# Redesigning an antibody interface with ribosomal protein uL29

The target is large ribosomal subunit protein uL29 from Armatimonadota: MADKKTRTRLNELHGMGDADLDAAAAAARKAIYQFHKDRLSKPQENVKVVKNSRKEIARVLTIRRQRQIAAQETQS

Starting antibody Fv (each chain numbered sequentially; H: marks heavy-chain and L: light-chain residues, while target residues have no prefix): VH: QVQLLQGGAGLLKPSETLSLTCAVYGGSASNIYVSWIRQPPGKGLEWIGEISGSGSTKYNPSLESRISISVDTSKNQVFLRVRFVTAADTAVYFCSGYDSRRSRYGGFDIWGQGTMVTVSS VL: DIVMTQSPLSLPVTPGEPASISCRSSQSLQVALGVSYLVWYLQKPGQAPHLLIYLVSNRASGVPGRFSGSGSGTDFTLKISRVEVEDVGVYYCMQTRRLPLTFGQGTKLEIK

Backbone model:
Amino acid sequence: MADKKTRTRLNELHGMGDADLDAAAAAARKAIYQFHKDRLSKPQENVKVVKNSRKEIARVLTIRRQRQIAAQETQS
Amino acid sequence: QVQLLQGGAGLLKPSETLSLTCAVYGGSASNIYVSWIRQPPGKGLEWIGEISGSGSTKYNPSLESRISISVDTSKNQVFLRVRFVTAADTAVYFCSGYDSRRSRYGGFDIWGQGTMVTVSS
Amino acid sequence: DIVMTQSPLSLPVTPGEPASISCRSSQSLQVALGVSYLVWYLQKPGQAPHLLIYLVSNRASGVPGRFSGSGSGTDFTLKISRVEVEDVGVYYCMQTRRLPLTFGQGTKLEIK
Repeated sequence: MADKKTRTRLNELHGMGDADLDAAAAAARKAIYQFHKDRLSKPQENVKVVKNSRKEIARVLTIRRQRQIAAQETQS
Repeated sequence: QVQLLQGGAGLLKPSETLSLTCAVYGGSASNIYVSWIRQPPGKGLEWIGEISGSGSTKYNPSLESRISISVDTSKNQVFLRVRFVTAADTAVYFCSGYDSRRSRYGGFDIWGQGTMVTVSS
Repeated sequence: DIVMTQSPLSLPVTPGEPASISCRSSQSLQVALGVSYLVWYLQKPGQAPHLLIYLVSNRASGVPGRFSGSGSGTDFTLKISRVEVEDVGVYYCMQTRRLPLTFGQGTKLEIK
């Protein structure tokens, strides 16, 4: 079973419209970029940001694919 | 903060067209998905259809041939029309919805007060 | 259409006692990442329904902590840990997985 934080975030993502989902993925991509940019000039205190951001992106893409499939089923 | 205030007809004769209005306050109709839901007296709830702020509609197949939902963003209003009404269309009609930043999958967190519609014989 | 079946349809309770309402769907409501698309509403006498629980277990804004939801797939439960007089009304589950959106028959909660 997913822990409470994971279940809460998944529910938040499923409750988002497509625009907010895309924004969440964009923010996660930006966080990865900023992490790699910063590691050359600042101490790295939160190495989990890349792992967590990649999870976020994967979750968004999975939900978007589900919605695309559902939209095709409604049209047929 | 978004509020839905309903208006429209109360008593109709069979074969007439039911017309209901749902006015949006505290936000823009263009930023809300609105659904119409009805409840016959003493009975449960039936989803009629939805409209997006851009005007895209989806209808319950059981009613699709007789209904239309539209939005007028300049008036900040959503409309339901049901053609050829019969006694079976007697119900309280609700407009409900959610902000477009959310998805349909989380249900409806905004509800109008309901409009009682009676179709007499 | 996904058929939603609630039980019981009538639920008399004494204030302070717990209450439990079951909702079953004719098809699985589980979607990507293990989330199920089920919501609960309460319609107090003379009022429009209002959202209680969304996505099985998340309380809507302003909903007291005595309300909780659980379940997955086809079987879902709404619980009230201690019923208050203000909790009277009809409780509906609704599935949001597929159009048309469909409701359970309702469970009328009454004070004995």

All structures here are computer models, and every effect on binding is predicted from them rather than measured.

## Mutant 1

H:R101K + H:S103F + L:A32P is predicted to destabilize the complex severely, leaving no reliable binding pose. Originally, H:R101 in CDR-H3 forms a salt bridge with D20, H:S103 hydrogen-bonds to the backbone of H14 and G15, and the L:A32 backbone in CDR-L1 bonds to H14 and Q66. Phenylalanine lacks serine's hydroxyl and proline lacks a backbone NH, so several replacements could be responsible.

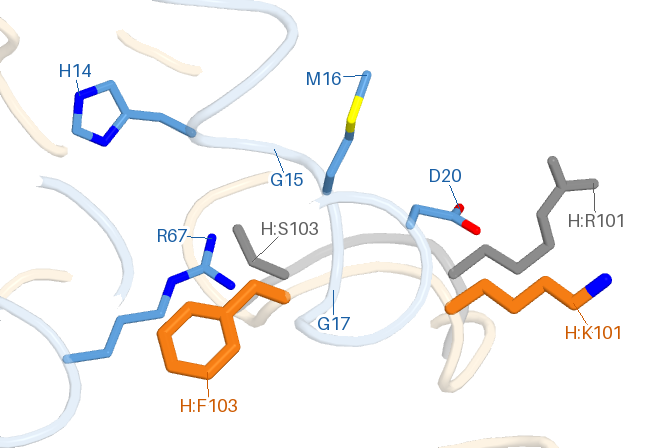
H:S103F and H:R101K near H14, G15, M16, G17, D20 and R67, with old side chains gray, new ones orange and target residues blue. The close-ups each come from a single predicted structure, whose polar contacts are dashed; the text goes by what most predictions agree on, which may be fewer bonds.

## Mutant 2

H:S100P ranks far worse than the starting design. The serine only grazes G17, yet the mutant has no dependable pose. Proline restricts backbone geometry and may distort the CDR-H3 segment that presents neighbouring H:R101.

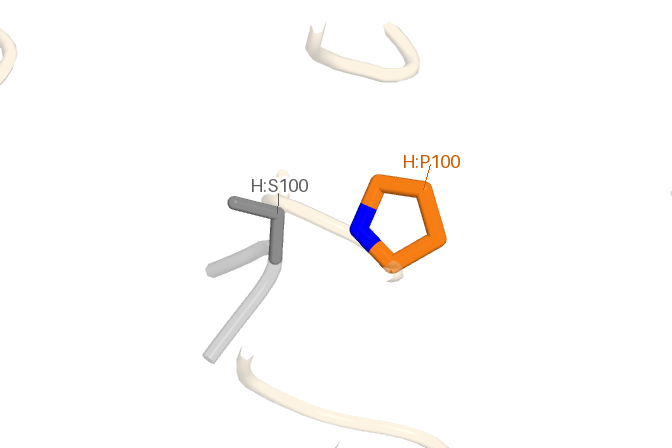
Close-up of H:S100P, with no target residue near enough to draw.

## Mutant 3

With H:Y105P + L:V31T + L:L33D, the modelled interface deteriorates sharply, and no trustworthy pose emerges. In the current lead, H:Y105 lies against R67, L:V31 against Q66, and L:L33 among L10, R59, T62 and I63. Burying aspartate in that largely nonpolar patch is probably costly, although the other replacements may contribute.

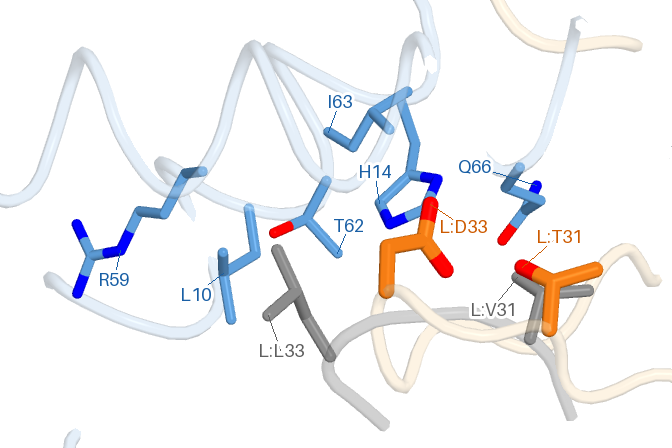
L:L33D and L:V31T overlaid on the earlier pose, near L10, H14, R59, T62, I63 and Q66.

## Mutant 4

H:S100N is predicted to stabilize the complex and becomes the current lead. Like serine, asparagine only brushes G17. Elsewhere, CDR-L2 gains hydrogen bonds from L:S57 and the L:L55 backbone to N11, and from L:N58 to the T8 backbone, while L:R98 loses its salt bridge with E73. The benefit may therefore come from a shift in how the antibody sits.

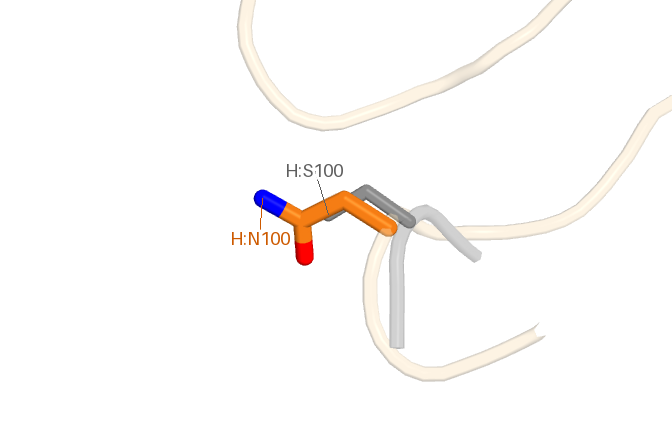
Close-up of H:S100N, with no target residue within drawing range.

## Mutant 5

L:L55V ranks about level with the current lead and is not kept. Valine preserves the backbone hydrogen bond and packing with N11 but no longer reaches H14. Leucine's contact with H14 thus seems to contribute little.

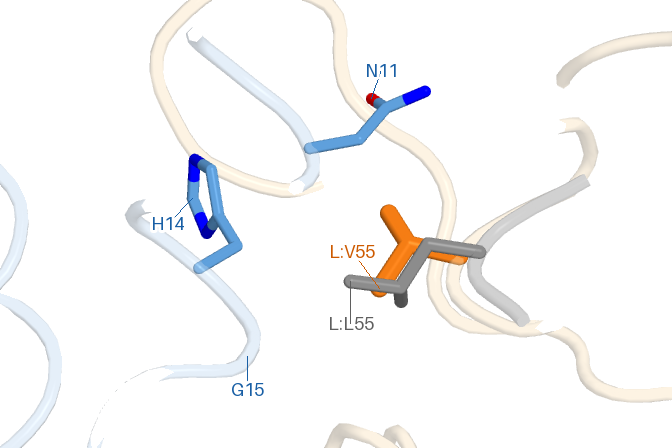
L:L55V beside N11, H14 and G15.

## Mutant 6

The predicted effect of H:Y105R + L:G34Q + L:Y37P is strongly negative, and the model finds no convincing pose. L:G34 has no stable target contact, but L:Y37 hydrogen-bonds to H14 and Q66 and rests against H14, roles that proline is ill-equipped to fill. Arginine at H:105 would also bring positive charge toward R67. These possible costs cannot be separated here.

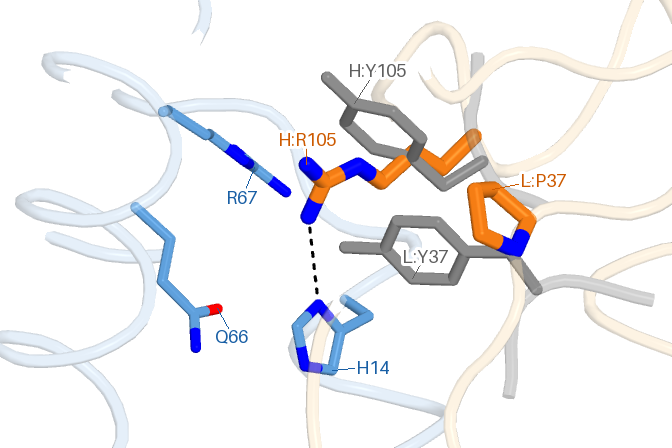
H:Y105R and L:Y37P with H14, Q66 and R67.

## Mutant 7

L:L33V + L:Y54H + L:S57E ranks much worse. Valine at L:33 gives up leucine's extensive packing and only skims L10. Framework position L:54 loses its faint contact with N11 and E12, and glutamate at L:57 loses serine's hydrogen bond to N11. Although the L:G34 backbone gains a bond to N11, L:V31 leaves Q66 and L:A32 loses its bonds to H14 and Q66, suggesting that CDR-L1 has slipped.

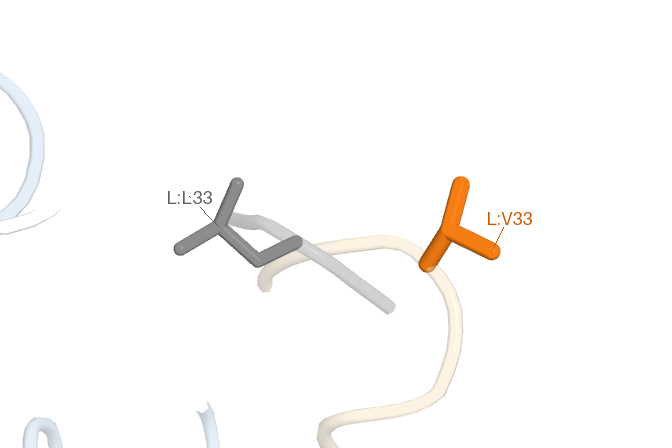
L:L33V, with the old binder overlaid on the new pose and no target residue close enough to draw.

## Mutant 8

H:K58T leaves the modelled interface essentially as good as before, and the current lead stands. By this stage the CDR-H2 lysine makes only glancing contact with T74, and threonine makes no steady contact. This peripheral side chain appears dispensable.

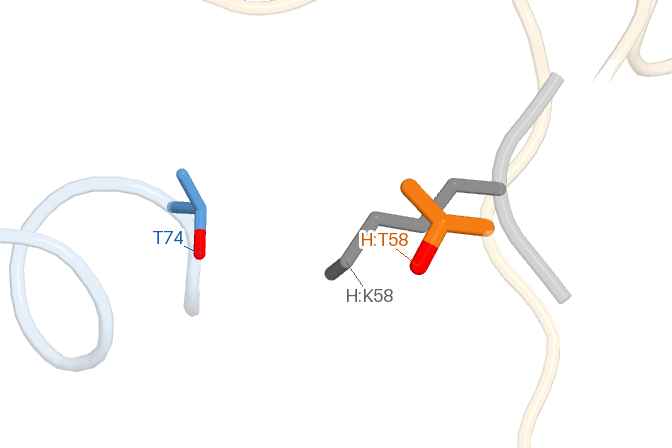
H:K58T near T74.

## Mutant 9

L:V31L is predicted to destabilize the complex greatly. Valine packs against Q66, whereas the leucine mutant yields no credible pose. Both are hydrophobic, so the difference probably lies in shape: leucine is longer and branches farther from the backbone.

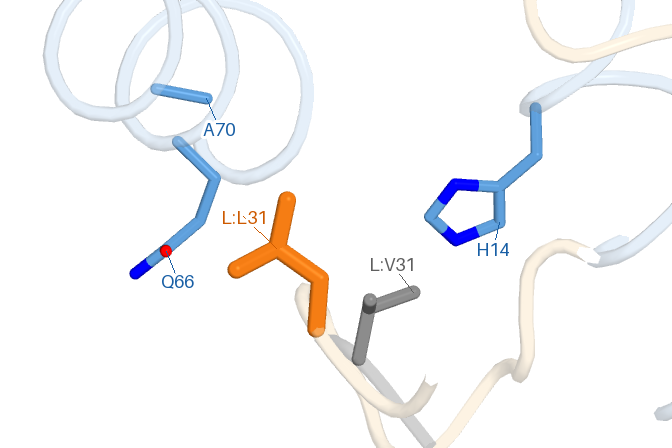
L:V31L among H14, Q66 and A70.

## Mutant 10

H:R102L + L:L33I + L:G34R ranks far below the current lead, with no well-defined pose. H:R102 lightly touches G15, M16 and G17, while L:G34 makes no lasting contact. Isoleucine might fit the L:L33 patch poorly, or replacing glycine might strain CDR-L1, but no single cause is established.

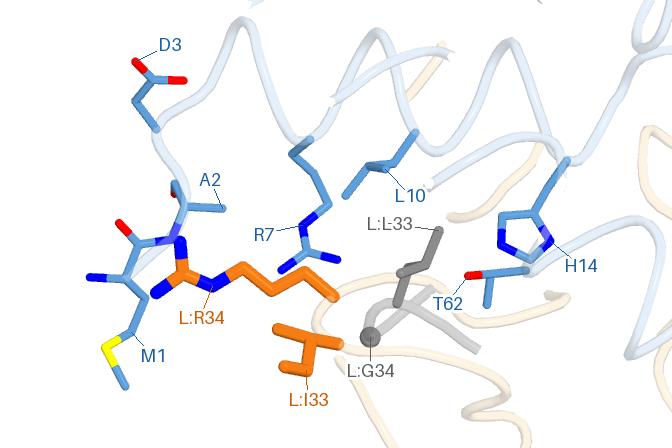
L:L33I and L:G34R overlaid on the earlier pose, with M1, A2, D3, R7, L10, H14 and T62.

## Mutant 11

For H:R101K alone, the predicted effect is negative. Lysine retains the backbone hydrogen bond with G17 and still lies against D20, but the salt bridge disappears, as do the contacts of L:N58 with T8. Positive charge seems insufficient without arginine's reach and broad guanidinium group.

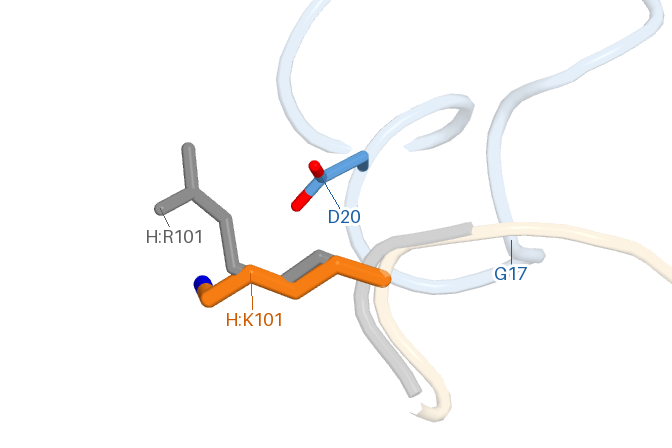
H:R101K beside G17 and D20.

## Mutant 12

With H:G106A + L:Q30V + L:L55F, the modelled interface improves, and this mutant becomes the current lead. Phenylalanine at L:55 extends leucine's packing on N11 and H14 to G15, though the backbone bond to N11 goes. Alanine at H:106 newly grazes G15, while L:30 remains without steady contact.

Elsewhere, L:L99 settles against T74, and hydrogen bonds are lost from the H:S103 side chain to G15, L:S57 to N11, and L:N58 to T8. Better packing may outweigh those losses, but the gain belongs to the three replacements together.

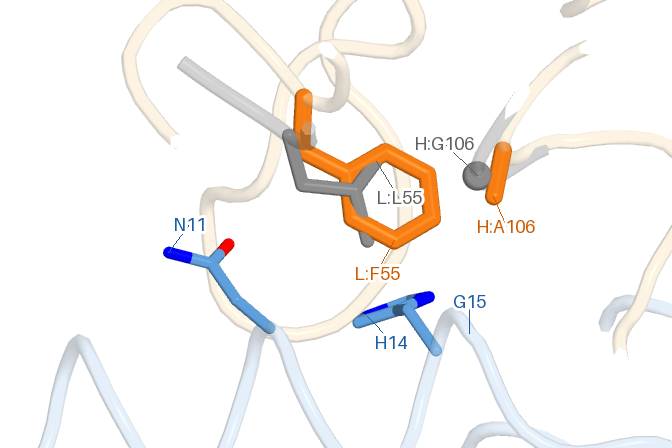
L:L55F and H:G106A near N11, H14 and G15.

## Mutant 13

L:V31Y ranks worse. Tyrosine keeps valine's packing on Q66 and adds a hydrogen bond to its backbone, but L:V35 loses contact with L10. As with leucine, a larger side chain may disturb the seating of CDR-L1, although size alone cannot explain why tyrosine does less harm.

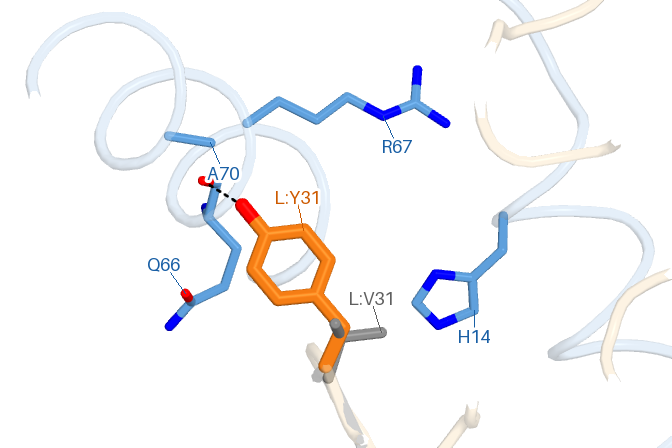
L:V31Y with H14, Q66, R67 and A70.

## Mutant 14

The modelled interface deteriorates drastically with L:F55Y. Phenylalanine covers N11, H14 and G15, yet adding one hydroxyl leaves no reliable pose. Since valine and leucine are also accommodated here, the site may lack room or a bonding partner for a polar tip.

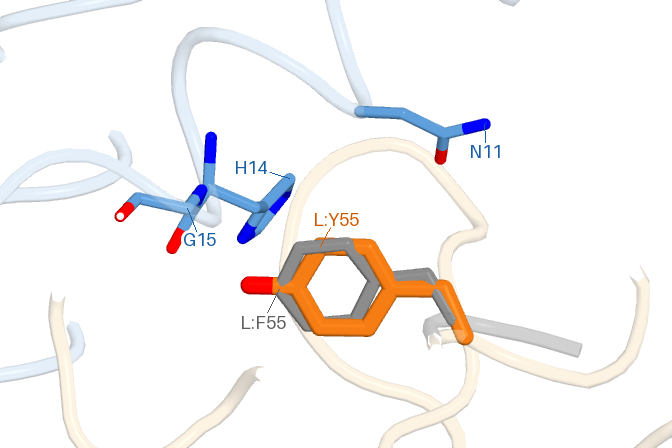
L:F55Y next to N11, H14 and G15.

## Mutant 15

H:R101D is predicted to destabilize the complex. The backbone bond with G17 survives, but arginine's salt bridge gives way to a negative charge close to D20. Lost attraction and added repulsion plausibly both contribute.

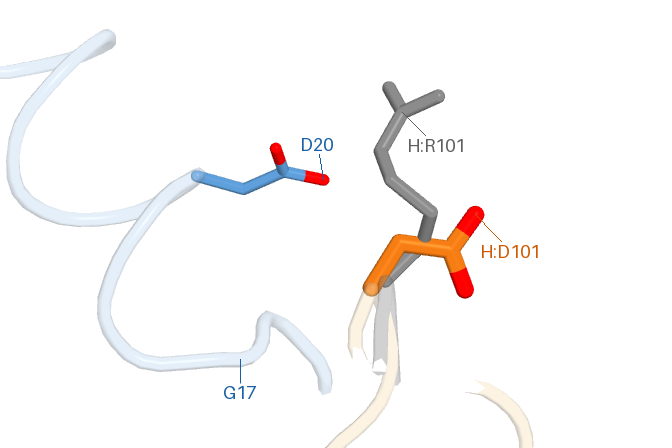
H:R101D beside G17 and D20.

## Mutant 16

H:R101M also has a negative predicted effect. Methionine preserves the G17 backbone bond and the packing against D20, but cannot form a salt bridge. Lysine, aspartate and methionine all lose that interaction, which points to it as arginine's advantage.

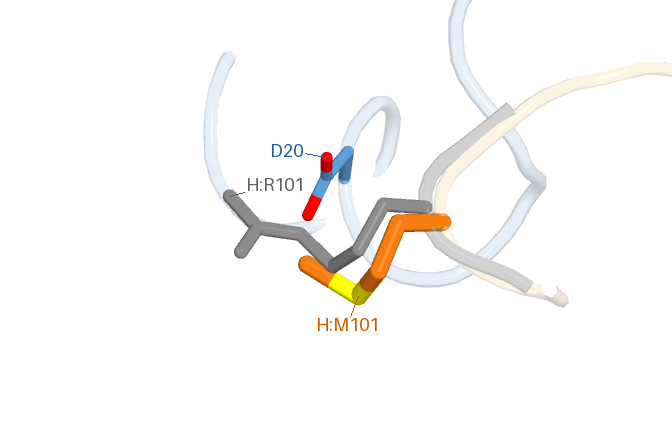
H:R101M beside D20.

## Mutant 17

H:S103I + H:Y105P + L:V31I ranks far worse and gives no dependable pose. Isoleucine at H:103 removes the hydroxyl that bonds to the H14 backbone, proline removes the ring lying on R67, and isoleucine at L:31 adds bulk beside Q66. Any of these could underlie the decline.

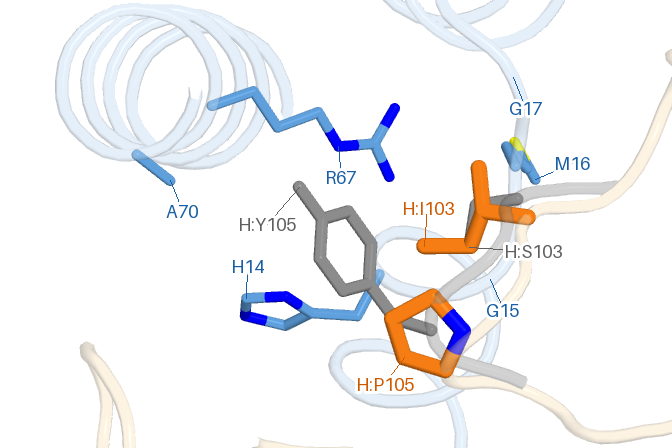
H:S103I and H:Y105P with H14, G15, M16, G17, R67 and A70.

## Mutant 18

L:N58V is predicted to stabilize the complex and becomes the current lead. This CDR-L2 asparagine no longer makes its earlier hydrogen bonds and simply rests against N11, as valine does. The contacts do not explain the gain, though shedding an unpaired polar group may help.

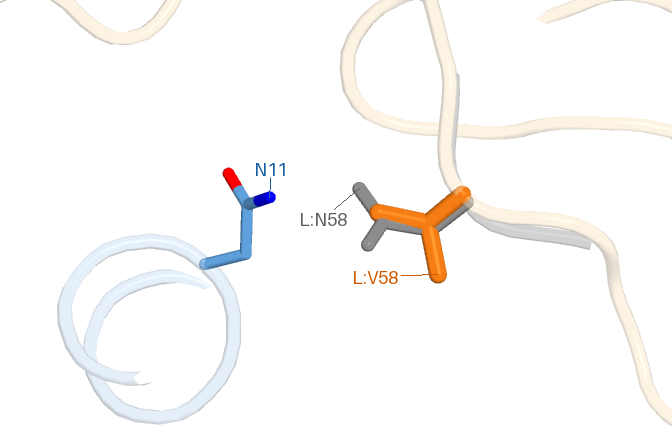
L:N58V beside N11.

## What the predictions favor

The best design carries H:S100N + H:G106A + L:Q30V + L:L55F + L:N58V. It ranks far better than the start, and its modelled interface is of moderate confidence.

Final sequence: VH: QVQLLQGGAGLLKPSETLSLTCAVYGGSASNIYVSWIRQPPGKGLEWIGEISGSGSTKYNPSLESRISISVDTSKNQVFLRVRFVTAADTAVYFCSGYDNRRSRYAGFDIWGQGTMVTVSS VL: DIVMTQSPLSLPVTPGEPASISCRSSQSLVVALGVSYLVWYLQKPGQAPHLLIYFVSVRASGVPGRFSGSGSGTDFTLKISRVEVEDVGVYYCMQTRRLPLTFGQGTKLEIK

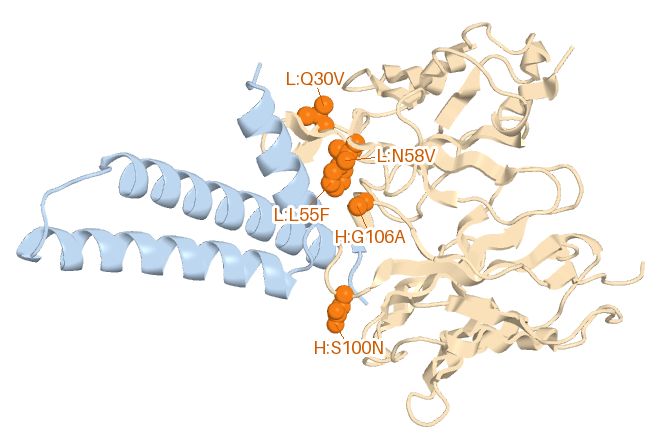
The whole final complex, with the target pale blue, the binder pale orange and side chains that differ from the start as orange spheres.

In CDR-H3, the predictions favor arginine at H:101 to pair with D20, and asparagine over serine at H:100. H:S103 bonds to the backbone of H14 and G15, and H:Y105 packs on R67, although neither is tested alone.

In CDR-L1, they favor a compact valine at L:31 against Q66. Leucine at L:33 covers L10, R59, T62 and I63, L:V35 packs on L10 and H14, and L:Y37 and the L:A32 backbone bond to H14 and Q66. Support for keeping these comes from their contacts and, except for L:V35, from combined replacements. In CDR-L2, nonpolar side chains suit the surface around N11: phenylalanine at L:55 and valine at L:58.

The models argue against proline at H:100, larger residues at L:31, tyrosine at L:55, and any replacement that gives up the salt bridge to D20.